# Side-chain replacements at a minibinder interface with a RidA family protein

Target, a RidA family protein: MIRRMPTHCEDETCSSCIIAGDYIFLAHHGGGQEKEDIVHQMRKTFESMTNTLSSVGATLDDVVQINLYLRDIKDFRLAADVFKEYFKNGSPVRMTTTTDFVGRTCLCQMDGIAYKPLVN

Starting minibinder, 85 residues: GRLTASVSEKALKKFVKELRKEYPDAKVIENEETDDERIPPVSYVINVPDDDGGYNIVQVLVYKRGDRYQVVIDNADKLKVKVED

The site centres on a target helix bearing T50, N51, S54 and S55, and the following loop from G57 to T59. The binder's strands cover this surface with I29, V45, I57, Q59 and L61. On one side, a binder loop reaches target R3, I19 and L118; on the other, binder N56 meets target K88.

All structures and binding effects described here are computed, not measured. Each variant carries replacements in the binder and is compared with the reference, the best design so far, which is initially the starting sequence.

## Strand contacts with target T50, Y86 and T59

Under I57→E, predicted binding is far worse. Binder I57 rests against target T50 and Y86. Glutamate keeps both contacts and adds a hydrogen bond to T50, but that bond probably cannot repay the cost of drawing a charged group away from water.

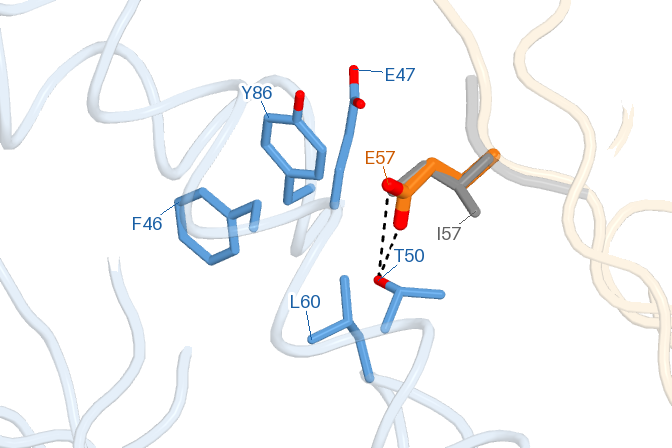
I57→E, with the old side chain in gray, the new one in orange, and target F46, E47, T50, L60 and Y86 in blue. In every panel, a dashed line is a polar contact in that particular model; the description keeps to bonds found in a majority of the models.

With D74→E, modelled binding stays about where it was. Binder D74 touches target T59 and lies near the similarly charged D61. The longer glutamate retains the T59 contact and avoids the close approach to D61, so that repulsion appears to cost little. The reference keeps D74.

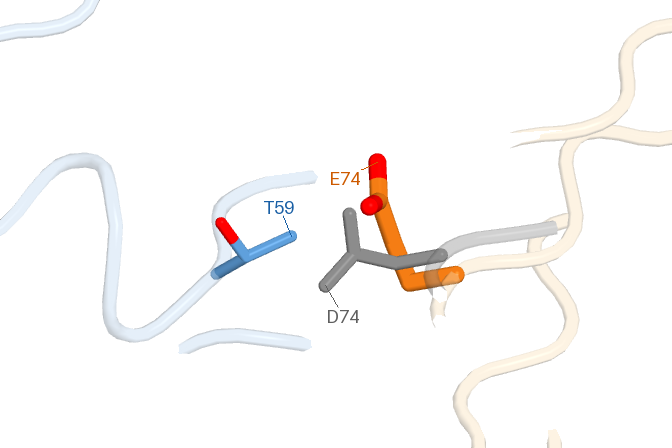
D74→E beside target T59.

For I57→R, the prediction is that binding deteriorates. Arginine still touches target T50 but gives up Y86. Elsewhere, hydrogen bonds to target G21 and E47 are lost, although the binder loop gains some packing. Since both charges fare worse than isoleucine, position 57 seems to prefer a nonpolar side chain.

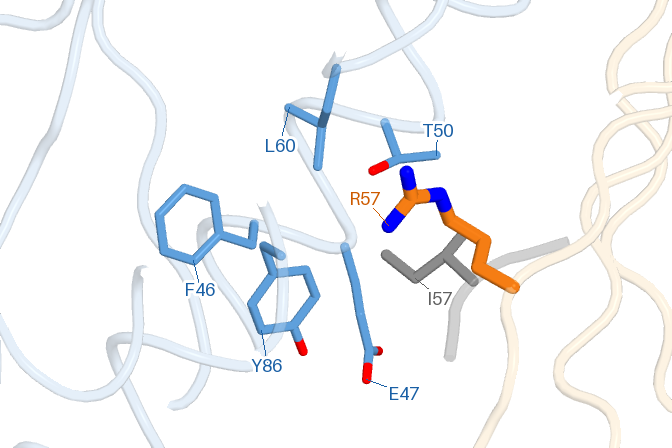
I57→R among target F46, E47, T50, L60 and Y86.

## The binder loop and the target helix

Under N31→F/R38→L, computed binding is far worse. In the reference, binder N31 and R38 hydrogen-bond to the target backbone at S55 and G21, respectively, and R38 also lies against I19 and L118. Neither new side chain can form such bonds. The variant cannot be placed reliably on the target, however, so its contacts are unknown, as is each replacement's share of the loss.

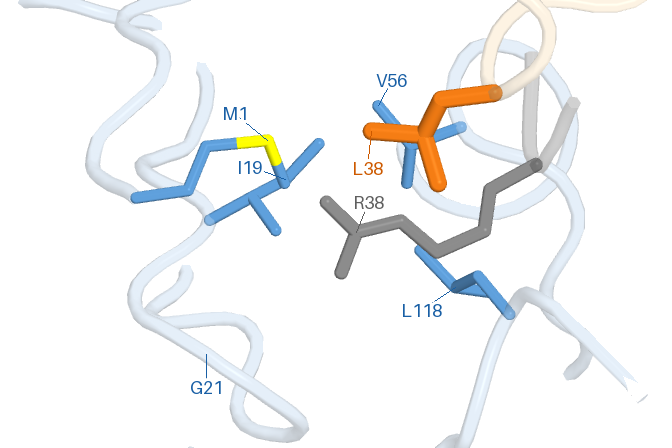
R38→L with target I19, G21, V56 and L118.

With R38→K, predicted binding goes down. Lysine preserves the bond to target G21 and the contact with L118, and adds a salt bridge to D22, but no longer lies against I19. Arginine's broad, flat tip may cover this patch in a way that positive charge alone does not reproduce.

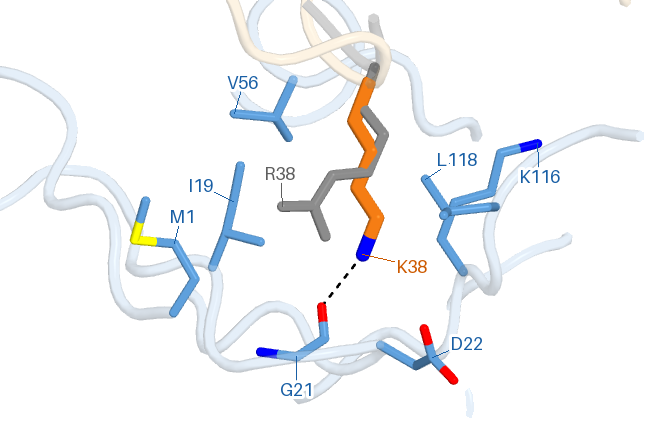
R38→K near target I19, G21, D22 and L118.

The modelled result for V45→A/L61→V is a large deterioration in binding. Binder V45 sits against target T50, whereas alanine only grazes T50 and N51. At binder position 61, valine keeps leucine's contact with target G57 but loses S54. Thinner packing over the helix is a plausible cause, though the two replacements are not separated.

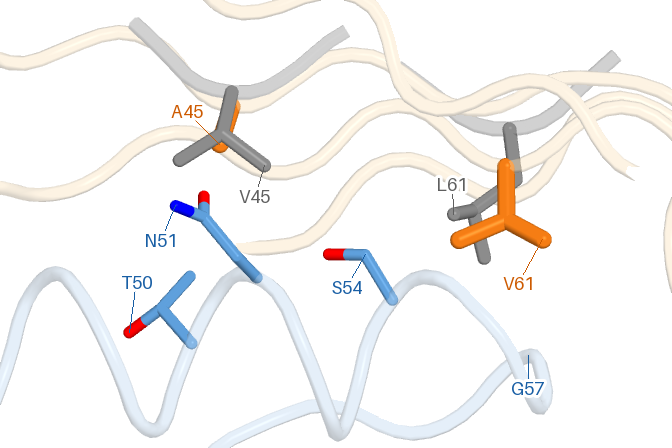
V45→A/L61→V opposite target T50, N51, S54 and G57.

## The polar rim and flanking strands

Under N56→D, binding is predicted to be worse. The hydrogen bond from binder N56 to target K88 becomes a salt bridge, and no other contact changes. The contacts do not explain the decline, although in general an ion pair need not outperform a neutral hydrogen bond.

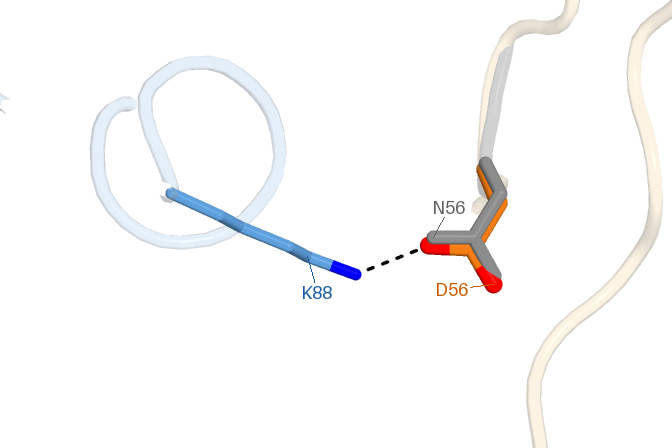
N56→D beside target K88.

With K27→Y/N47→K, expected binding falls. Tyrosine makes fuller contact with target N51 than binder K27 does. The new K47 exchanges a hydrogen bond to target E47 for a salt bridge, but also approaches the positive target K44, and the backbone bond between binder G53 and target R43 disappears. These costs may outweigh the added contacts.

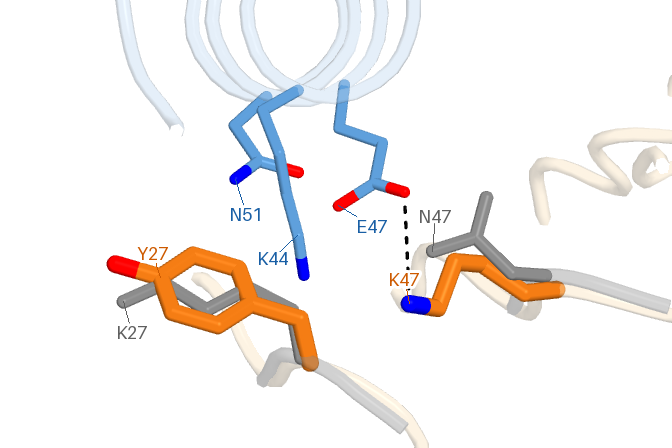
K27→Y/N47→K with target K44, E47 and N51.

For D50→L, the prediction is that binding holds steady. Binder D50 only brushes target K88 in this reference, and leucine finds no lasting partner, so there is apparently little to lose or gain. The replacement is not kept.

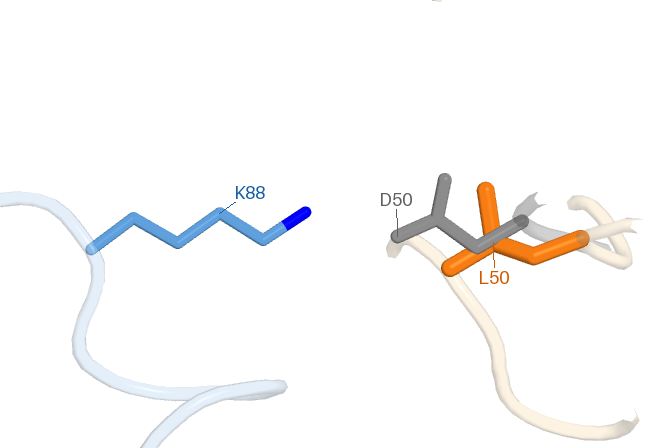
D50→L near target K88.

Under I29→S/D74→S, modelled binding is worse. Binder I29 covers target N51 and S55, which serine scarcely reaches, and S74 lets go of target T59. New contacts form elsewhere, but hydrogen bonds to target E47 and R43 are lost. The shorter side chains probably leave the surface less well covered. The starting design remains the reference.

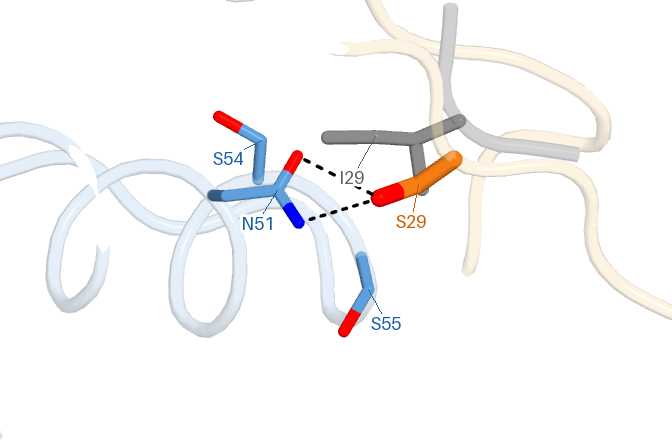
I29→S opposite target N51, S54 and S55.

## The helix end, target K88 and the binder loop

With E37→P/L61→A, predicted binding goes up, and this variant becomes the reference. Neither residue at binder position 37 holds a target contact, and alanine gives up leucine's contacts with target S54 and G57. However, binder S43 gains a hydrogen bond to the S54 backbone, while binder I39 and P40 gain contacts with target M5 and V56, respectively. Bonds to target E47 and R43 lapse, as does binder I57's contact with T50. Proline may stiffen the loop, or alanine may let the sheet settle differently; neither can be credited alone.

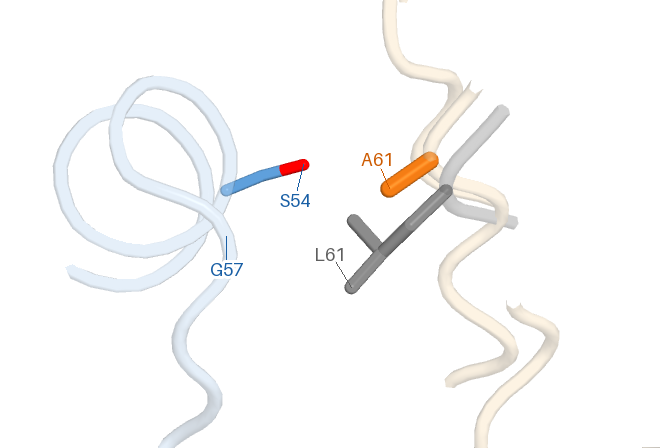
L61→A beside target S54 and G57.

The computed result for N56→F is that binding deteriorates sharply. Phenylalanine cannot reproduce the hydrogen bond from binder N56 to target K88 and makes only glancing contact with it. A small polar side chain appears to suit this spot much better than a bulky ring.

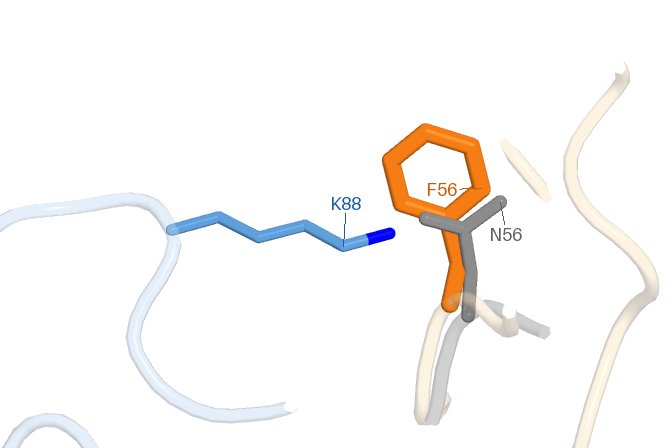
N56→F next to target K88.

Under I39→W/N56→Q, predicted binding is far worse. In the reference, binder I39 nestles against target M5 and V56, and N56 bonds to target K88. Tryptophan may be too large, or glutamine too long, but the variant yields no dependable bound arrangement from which to judge.

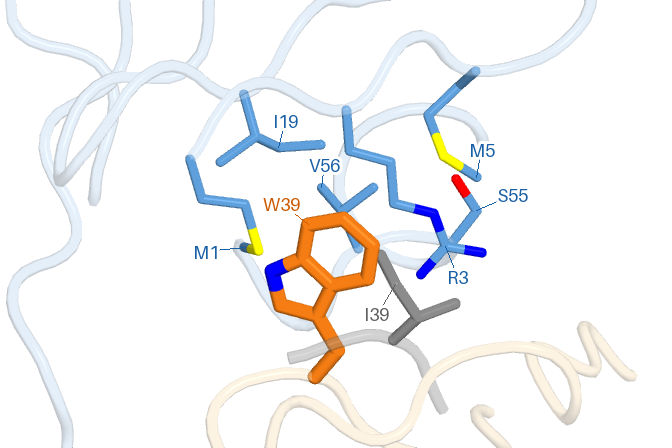
I39→W among target R3, M5, I19 and V56.

With R38→N, modelled binding is essentially unchanged. Asparagine keeps the contact with target L118 and loses I19. Lysine also loses I19 and fares worse in the earlier reference, so that contact alone does not account for the results at binder position 38. R38 is retained.

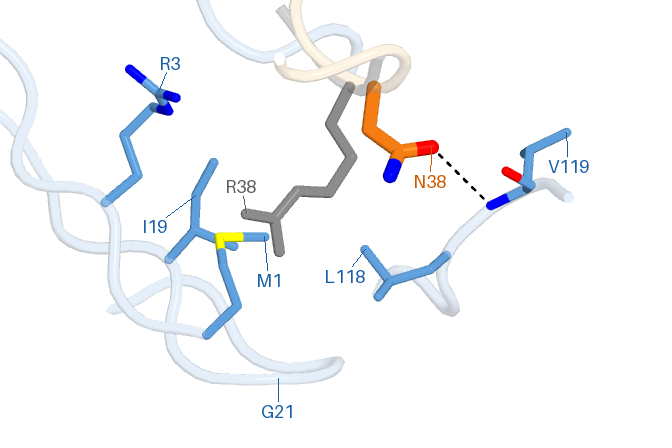
R38→N near target I19, G21, L118 and V119.

For A61→F, the prediction is that binding improves. Where alanine has no persistent contact, phenylalanine spreads over target S54, G57 and T59, reaching beyond the original leucine's footprint. Glycine leaves its backbone exposed, which plausibly offers a good surface for a flat ring. The gain comes despite binder D74 again approaching the negative target D61. F61 joins P37 in the new reference.

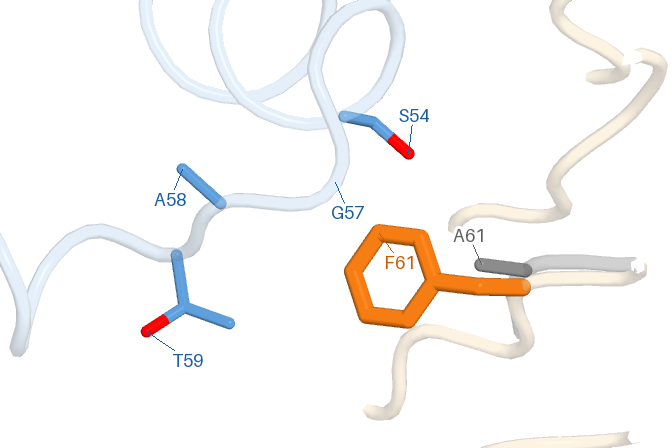
A61→F with target S54, G57, A58 and T59.

## The surfaces around target T59 and S55

Under N56→D/D74→H, computed binding is about the same, and the reference stands. Binder D56 again turns the hydrogen bond to target K88 into a salt bridge. Histidine touches both target T59 and D61 and removes the pairing of negative charges. It may offset the penalty seen with N56→D alone, or that penalty may be smaller in this reference.

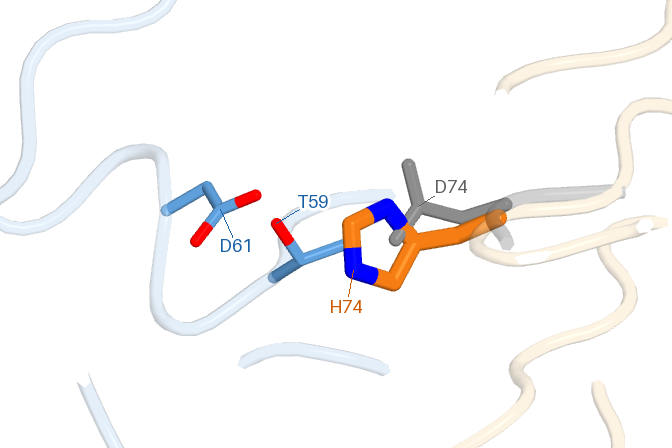
D74→H beside target T59 and D61.

With I29→S/Y55→M, expected binding drops. Serine keeps the contact with target S55 but loses N51, and the backbone hydrogen bond from binder position 55 to target K88 fades to a marginal contact. The binder loop gains contacts with target K116 and L118 while losing the R3 salt bridge and packing against M5 and I19. Both variants containing S29 fare worse, which suggests a role for isoleucine without isolating it.

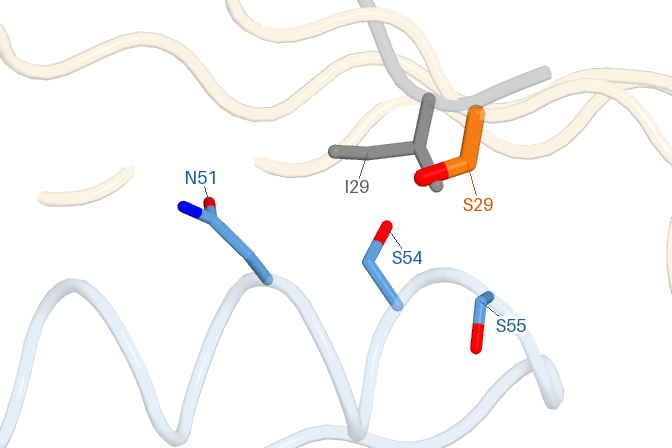
I29→S with target N51, S54 and S55.

The modelled result for Q59→Y is weaker binding. Binder Q59 hydrogen-bonds to the backbone of target A58 and touches T59. Tyrosine keeps T59, adds T50 and bonds to the backbone of target L60 instead. The contacts show no obvious defect, though the A58 bond may have the better geometry.

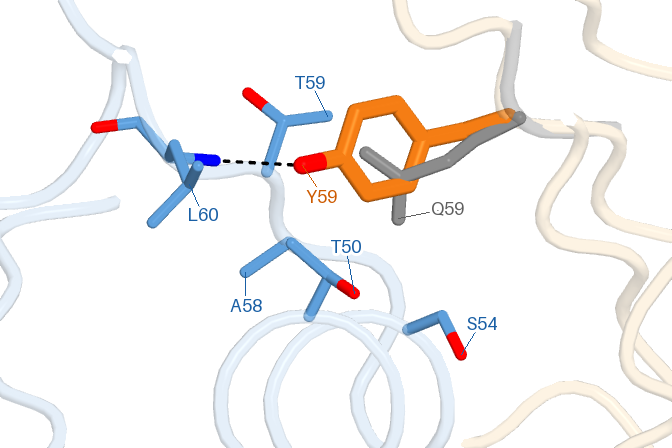
Q59→Y among target T50, S54, A58, T59 and L60.

Under E33→P/D74→H, predicted binding is essentially unaffected, and neither replacement is kept. Binder position 33 makes no sustained target contact before or after. H74 again retains target T59 and replaces the charge repulsion at D61 with a packing contact. As with D74→E, relieving that repulsion brings no evident benefit.

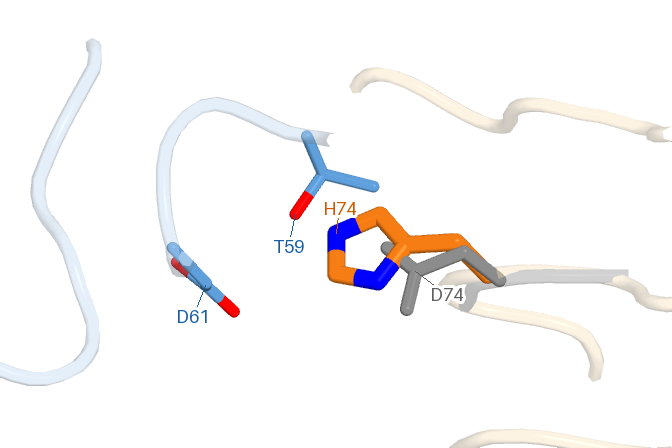
D74→H near target T59 and D61.

## The complete interface

The best design is the starting sequence with E37→P/L61→F. Its predicted binding is far better than that of the start, and its interface is modelled with confidence.

Final sequence: GRLTASVSEKALKKFVKELRKEYPDAKVIENEETDDPRIPPVSYVINVPDDDGGYNIVQVFVYKRGDRYQVVIDNADKLKVKVED

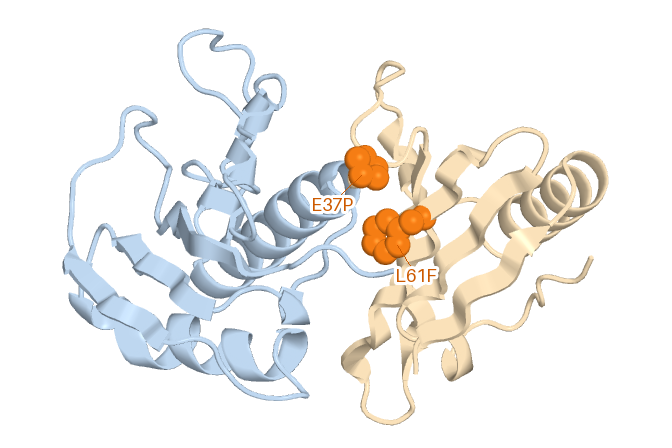
The final complex, with the target in pale blue, the binder in pale orange and the side chains changed by E37→P/L61→F as orange spheres.

The predictions favor nonpolar coverage of the target helix and its surroundings: binder I57 against Y86, V45 against T50, I29 across N51 and S55, and an aromatic ring at position 61 over S54, G57 and T59. Single replacements support I57 and F61, the latter against alanine. Support for I29, V45 and the loop proline at 37 comes only from paired replacements.

Around this core, the predictions favor neutral amides, with binder N56 bonding to target K88 and Q59 to the backbone of target A58. In the binder loop, the best design keeps D36 paired with target R3 and I39 against M5 and V56, while position 38 accepts arginine or asparagine. Binder positions 33, 50 and 74 appear comparatively tolerant.

In the binder, the predictions argue against either charge at 57, aromatic rings at 56 or 59, and lysine at 38, and they suggest caution in shrinking 29 or 45. They also give no reason to add salt bridges for their own sake, since no variant that introduces a charged partner for target D22, E47 or K88 improves predicted binding.